# Editing a minibinder against a NUDIX domain-containing protein

The target is a NUDIX domain-containing protein from Bacteroidota.

Target sequence: MKYIDCVGLIVVENRELMLAFSKNKNAWYLPGGKVDAGETPLQAMQREIREELNMDLPADSLHWYYHITAPAFGENNVEMRQNCFLHQLRQTPQPSAEIGAVRFFSLETYRKEQHQVRGVLLAFEKLQQDGLVD

Starting binder: ESEEELIREIRETRREMRDVRERMRAARRAGASAEKMDNLAWEYKILAIRLSALLRRLAAARRANQ

A model of the two together, with the target as the first chain:
Amino acid sequence: MKYIDCVGLIVVENRELMLAFSKNKNAWYLPGGKVDAGETPLQAMQREIREELNMDLPADSLHWYYHITAPAFGENNVEMRQNCFLHQLRQTPQPSAEIGAVRFFSLETYRKEQHQVRGVLLAFEKLQQDGLVD
Amino acid sequence: ESEEELIREIRETRREMRDVRERMRAARRAGASAEKMDNLAWEYKILAIRLSALLRRLAAARRANQ
Repeated sequence: MKYIDCVGLIVVENRELMLAFSKNKNAWYLPGGKVDAGETPLQAMQREIREELNMDLPADSLHWYYHITAPAFGENNVEMRQNCFLHQLRQTPQPSAEIGAVRFFSLETYRKEQHQVRGVLLAFEKLQQDGLVD
Repeated sequence: ESEEELIREIRETRREMRDVRERMRAARRAGASAEKMDNLAWEYKILAIRLSALLRRLAAARRANQ
């Protein structure tokens, strides 16, 4: 069993969760990625969002929210360990690199997608418990 | 859903809300930017929404235990 440390961004607007489309995985994920050697989770969050969505997020705009453990999508014997940060958008995300699009989802609309990532489903569950999505 | 666990989460959430309120007071005294004050206000709002959800879940758990 391999473990990967990751980060993920939680943006909720109008009770919907923002996700980013991975062109390589053909699936919608929380924006984010792996934590590099020598990085804190916060540093990784800032770097990934700069790379994926062309946004410079100040540290004081990122609030640790929840930790998700789930099988990594499309990988055998890989467990993702993901620190998730709440953020209120003040910029329009500009998808770049591996990201083909950004979109807001309800759980209902997400379940209609071709693939559902386990970590995203767990994020929806926590957000529902917290009253932030339906 | 455990009533005891919900009560613990409610207490923790209220503590976090008090901490944010204190941070807002300190930031205001320090002349923090409007953006920083907005971020703190948003953080407080998220906690308040969570508190409301926890209180509804506690009420539901208490009805189920009658």

Every structure here was computed, and every statement about binding is inferred from those models, not measured.

## E35K and R50Q

The starting design served as the parent, the sequence on which each variant was built until a better one replaced it. In the binder's second helix, where all the edits fell, E35 rested against target R90, and R50 formed a salt bridge with target D130 near the like-charged K126.

With E35K and R50Q, the modelled interaction got much weaker, and the binder could not be placed reliably. Lysine may have repelled R90, while neutral glutamine could not keep the salt bridge.

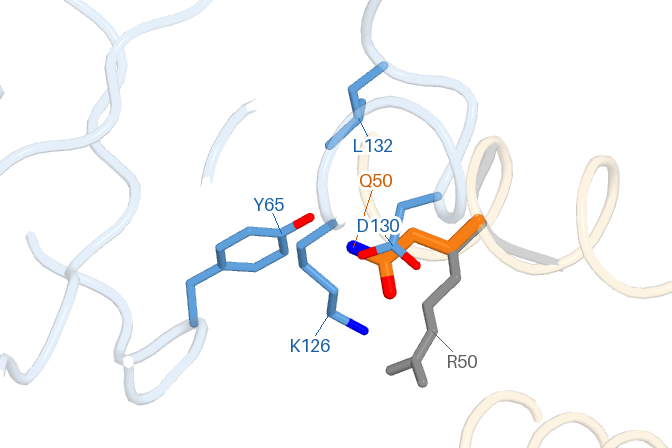
R50Q near target K126 and D130, overlaid on the parent's pose, with the old side chain gray, the new one orange and target residues blue. These views use one predicted model apiece and draw its polar contacts as dashes; only those that persist from model to model count as bonds in the text.

## R50G and R57K

This variant removed the side chain that paired with target D130 and shortened binder R57, which lay against target Q129 and hydrogen-bonded to its backbone.

It was predicted to bind far more weakly, with no dependable pose. Glycine offers no charge and tends to destabilize helices, and lysine may not have reproduced arginine's hydrogen bond.

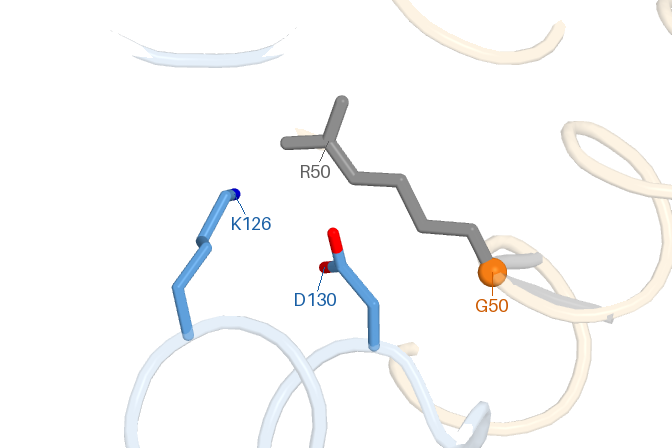
R50G overlaid on the parent's pose, beside target K126 and D130.

## K36N and R57K

Binder K36, which only grazed target D60, became asparagine, and R57, the partner of target Q129, became lysine.

The pair was predicted to weaken binding greatly, leaving the binder's position uncertain. Lysine keeps the charge at 57 but lacks arginine's reach and broad hydrogen-bonding head. Removing a positive charge near D60 may also have mattered.

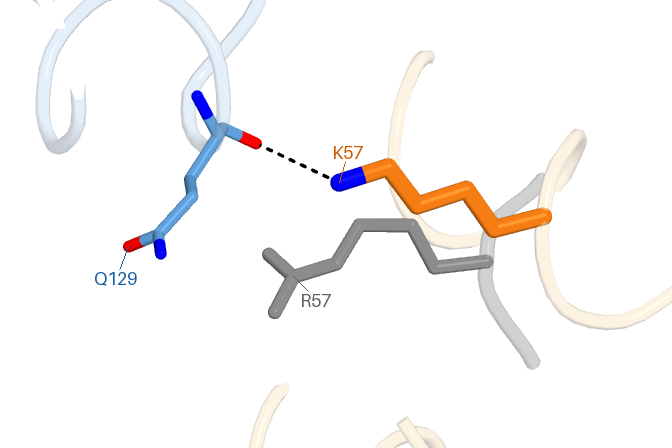
R57K beside target Q129.

## D38M and I49M

Methionine replaced both binder D38, at the fringe of target R90, and I49, which sat against the target's loop residues G131 and L132.

The modelled interaction weakened sharply, and no trustworthy complex emerged. A long, flexible methionine may have fitted that loop less well than branched isoleucine, and D38M removed a negative charge near R90.

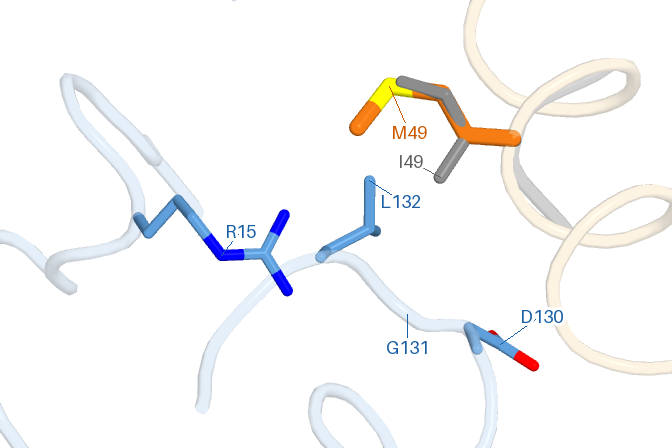
I49M with target D130, G131 and L132.

## D38Q and N39H

Alongside an edit at the marginal D38, this variant changed binder N39, which touched target S61 and hydrogen-bonded to target R90.

Predicted binding was much weaker, and the docking was unresolved. Histidine can form hydrogen bonds, but its bulkier ring may have been unable to make the one that asparagine's small amide made.

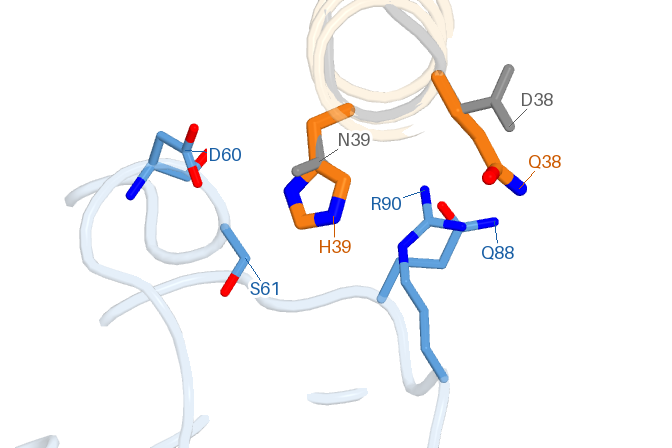
N39H and D38Q overlaid on the parent's pose, near target D60, S61 and R90.

## N39W and W42T

Binder W42 lay across target L86, H87 and Q88, where a strand runs into a loop. It became threonine, while N39, the hydrogen-bond partner of target R90, became tryptophan.

These edits were predicted to weaken binding severely and gave no credible pose. Threonine probably left the surface under W42 uncovered, while tryptophan may have crowded the polar site at 39.

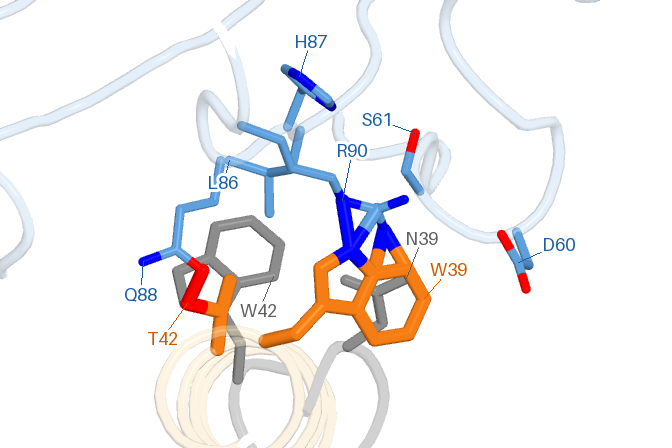
W42T and N39W with target S61, L86, H87, Q88 and R90.

## R50A and A53N

Binder R50 held the salt bridge to target D130, while A53 just brushed target Q129, D130 and G131. They became alanine and asparagine, respectively.

The modelled interaction got far weaker, with no settled arrangement. Alanine suits a helix well, so the missing arginine side chain or crowding by N53 seems likelier than damage to the helix at 50.

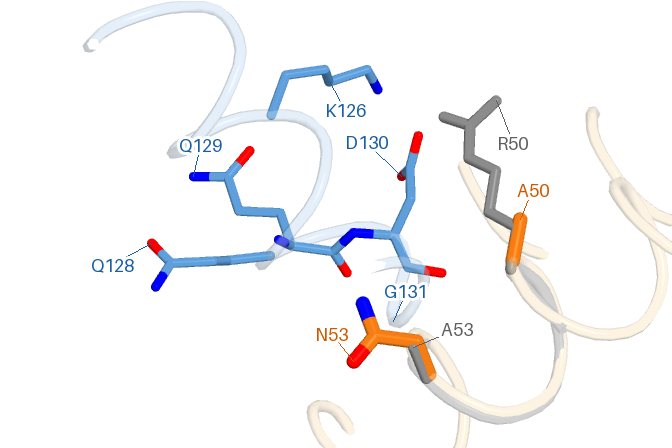
A53N and R50A overlaid on the parent's pose, near target K126, Q129 and D130.

## E43T and A53Q

Binder E43, which lay against and hydrogen-bonded to the target's strand residue H63, became threonine. The lightly engaged A53 grew into glutamine.

This variant was predicted to bind much more weakly and could not be docked with confidence. Threonine may have been too short to reach H63, and glutamine too large for the space beside target D130.

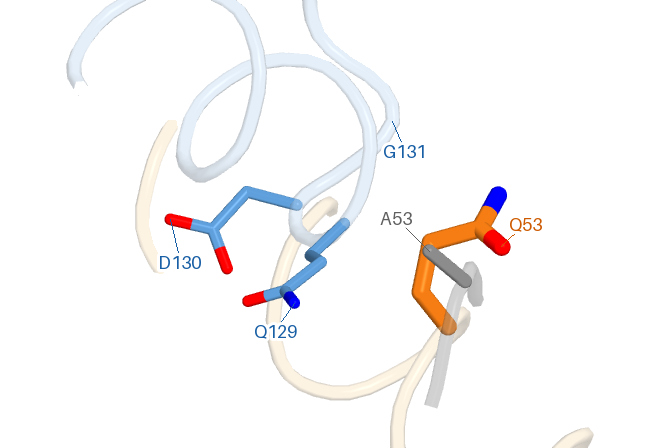
A53Q facing target Q129, D130 and G131.

## W42Q and R57N

Polar amides replaced binder W42, which covered target L86, H87 and Q88, and R57, which reached the backbone of target Q129.

The modelled interaction became much weaker, and the pose was unreliable. Glutamine lacks a broad nonpolar face, and asparagine is far shorter than arginine, so contacts may have been lost at both ends of the site.

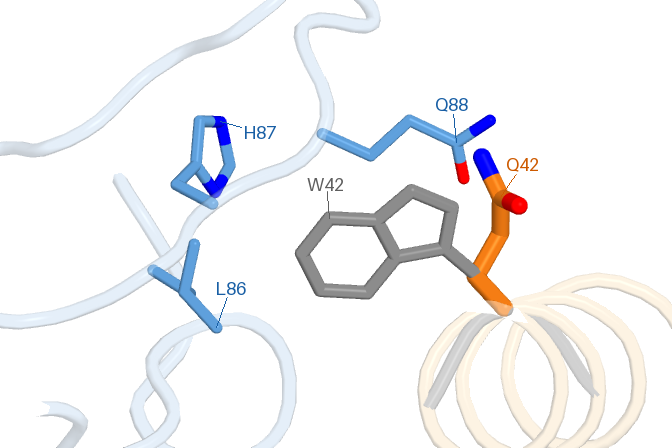
W42Q overlaid on the parent's pose, beside target L86, H87 and Q88.

## K36Q and R50Y

These edits neutralized binder K36, at the edge of target D60, and R50, the salt-bridge partner of target D130.

They were predicted to weaken binding substantially, with no convincing placement. Tyrosine supplies bulk and a hydroxyl but no positive charge, which may have made it a poor partner for D130.

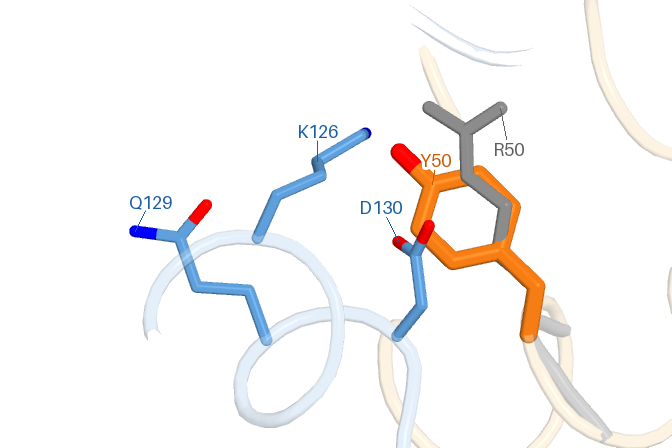
R50Y overlaid on the parent's pose, near target K126, Q129 and D130.

## E35L and I49V

Binder E35, against target R90, became leucine. I49, against target G131 and L132, was trimmed to valine.

Predicted binding was essentially unchanged, so the parent was kept. L35 still touched R90, and V49 still met G131 and L132. This suggests that 35 did not need a negative charge and that a smaller branched side chain sufficed at 49.

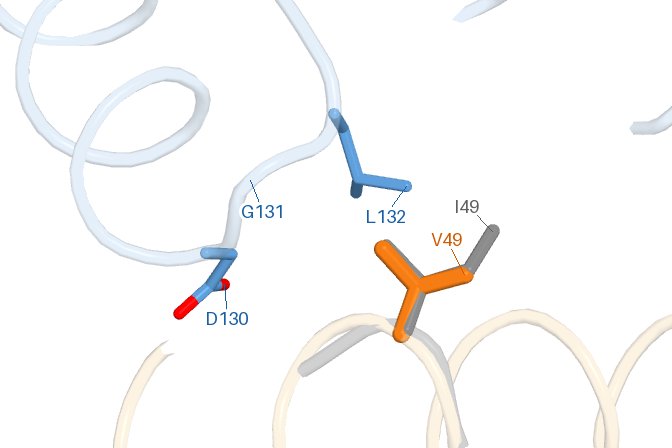
I49V with target D130, G131 and L132.

## K36R and W42F

Binder K36, in glancing contact with target D60, became arginine. W42, over target L86, H87 and Q88, became phenylalanine.

The variant was predicted to bind more tightly and became the new parent. R36 now rested against D60, and F42 kept tryptophan's partners while adding target H63. Elsewhere, binder N39 gained contact with D60, including a hydrogen bond to its backbone, and I46 reached target L86. The smaller ring may have let the helix settle more snugly, though arginine could equally have contributed.

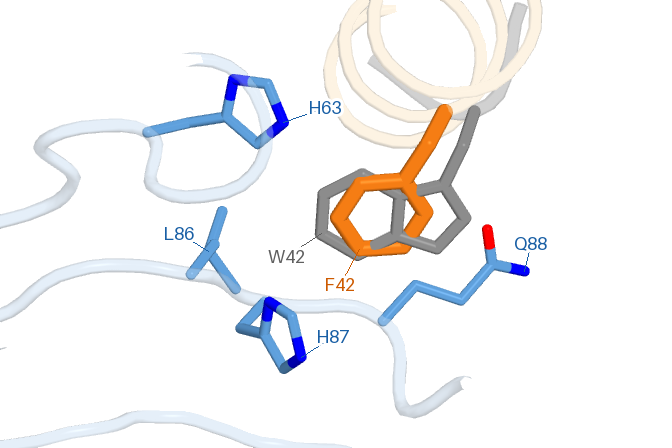
W42F among target H63, L86, H87 and Q88.

## F42L and R57K

In the new parent, binder F42 touched target H63, L86, H87 and Q88, and R57 still hydrogen-bonded to the backbone of target Q129. They became leucine and lysine.

Although both edits were conservative, the modelled interaction got much weaker and the pose became uncertain. Leucine is nonpolar but lacks a flat ring. However, R57K had also accompanied earlier large losses and could explain this one.

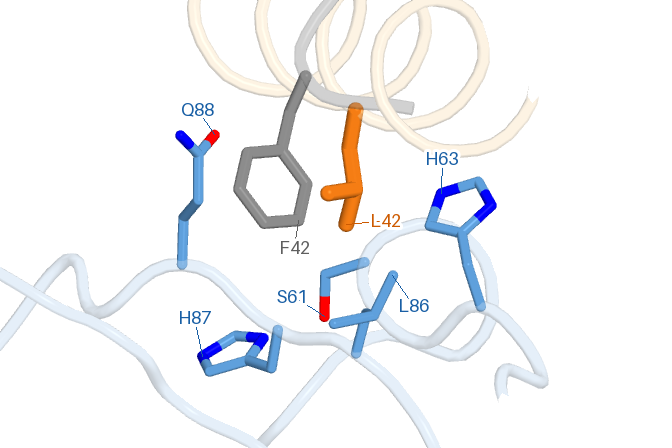
F42L among target H63, L86, H87 and Q88.

## N39E and R50W

Binder N39, now hydrogen-bonded to both target D60 and R90, became glutamate. R50, paired with target D130, became tryptophan.

The combination was predicted to bind far more weakly, without a dependable complex. Glutamate might suit R90, but it would probably repel D60 and cannot donate a hydrogen bond to its backbone. Tryptophan could not supply the salt bridge.

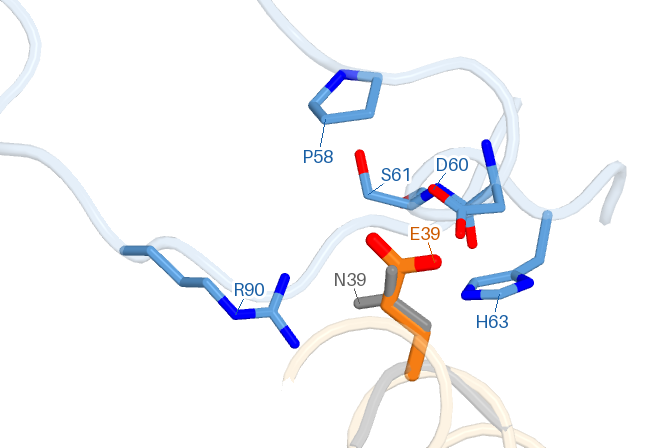
N39E overlaid on the parent's pose, near target D60, S61 and R90.

## N39G and R50Y

This variant removed the binder amide linking target D60 and R90, and again put tyrosine in place of the arginine facing target D130.

A large drop in predicted binding followed, with the binder's placement unclear. Glycine adds neither bulk nor charge, so lost polar contacts or a less stable helix seem likelier than a clash at 39.

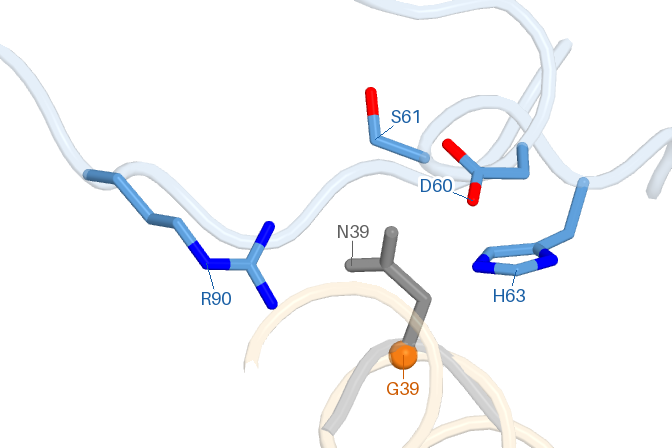
N39G overlaid on the parent's pose, near target D60, S61 and R90.

## F42M and R50L

Methionine replaced the binder ring lying over target H63 and L86 through Q88, and leucine replaced the partner of target D130.

The modelled interaction weakened greatly, and no reliable pose was found. Both new residues favor helices, which points toward lost contacts, from either the ring or the salt bridge.

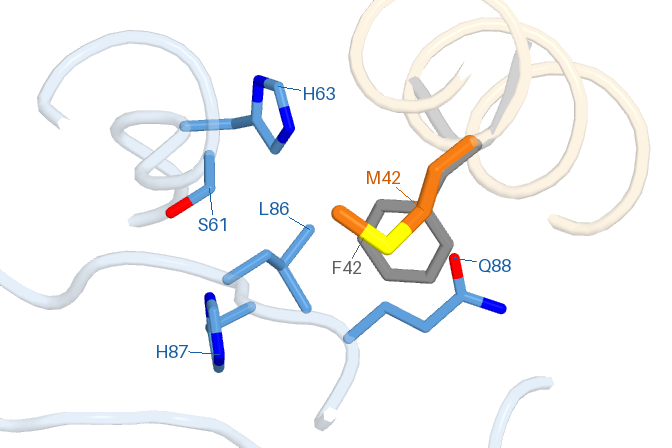
F42M among target H63, L86, H87 and Q88.

## E43Y and I46V

Binder E43, hydrogen-bonded to target H63, became tyrosine. I46, against target L86 and L132, became valine.

Together they were predicted to strengthen binding, and this variant became the parent. Y43 gave up the hydrogen bond but lay against H63 and L86, while V46 kept both leucine contacts. The backbone of binder N39 gained a hydrogen bond to H63, and binder E35 and R57 again rested against target R90 and Q129, respectively. Tyrosine's ring probably covered the target's strands better, perhaps with valine making room, but neither edit was tried alone.

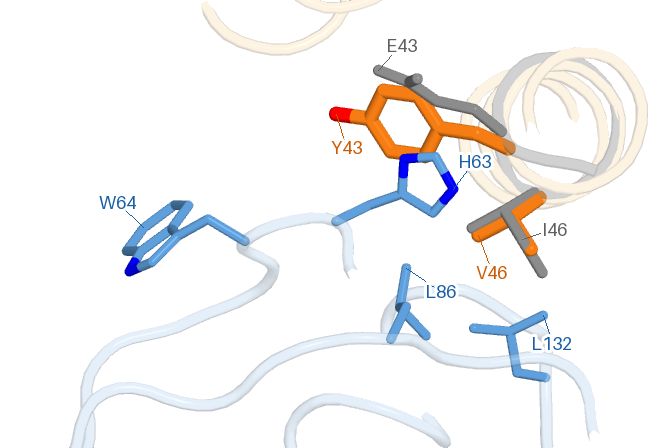
E43Y and I46V with target H63, L86 and L132.

## F42H and V46S

Polar residues replaced binder F42, over target H63 and L86 through Q88, and V46, against target L86 and L132.

This variant was predicted to bind much more weakly and had no well-defined pose. Histidine keeps a ring, but both edits reduced nonpolar surface, which probably suited the target's leucines poorly.

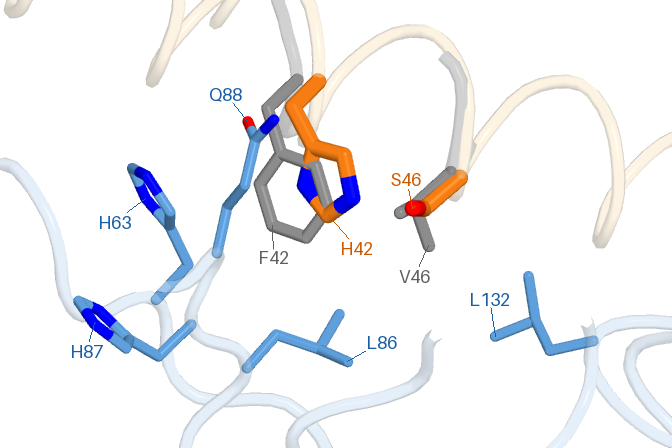
F42H and V46S with target H63, L86, H87, Q88 and L132.

## What the predictions favor

The best design carried K36R, W42F, E43Y and I46V. It was predicted to bind far more tightly than the start, with a confidently modelled interface.

Final binder: ESEEELIREIRETRREMRDVRERMRAARRAGASAERMDNLAFYYKVLAIRLSALLRRLAAARRANQ

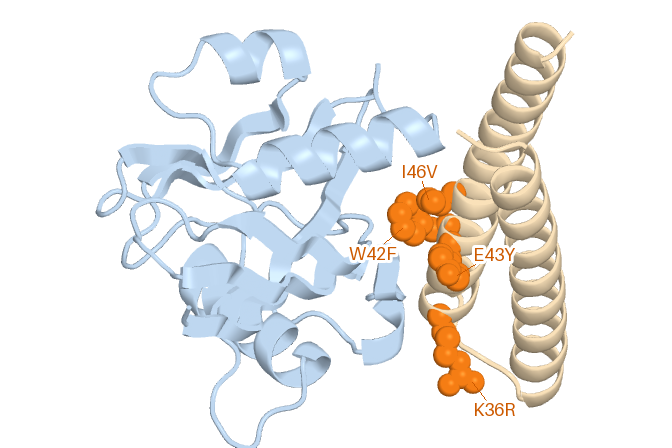
The final complex, with the target pale blue, the binder pale orange and side chains that differ from the start as orange spheres.

Because edits always came in pairs, preferences at single positions remain inferences. At the center, the predictions favor phenylalanine at binder 42 and tyrosine at 43, covering target H63 and L86. Branched nonpolar side chains suit 46, against target L86 and L132, and 49, against target G131 and L132.

Around that center, the models favor asparagine at binder 39 to link target D60 and R90, arginine at 50 to pair with target D130, and arginine at 57 to reach the backbone of target Q129. Every variant that replaced one of these fared much worse. Alanine at 53 fits against D130. Position 35 tolerated leucine, and arginine at 36 came with a gain but was not among the final design's main contacts.

The predictions argue against polar or non-aromatic replacements at 42, serine at 46, methionine at 49, larger side chains at 53, and any loss of the asparagine and arginines that make the flanking polar contacts.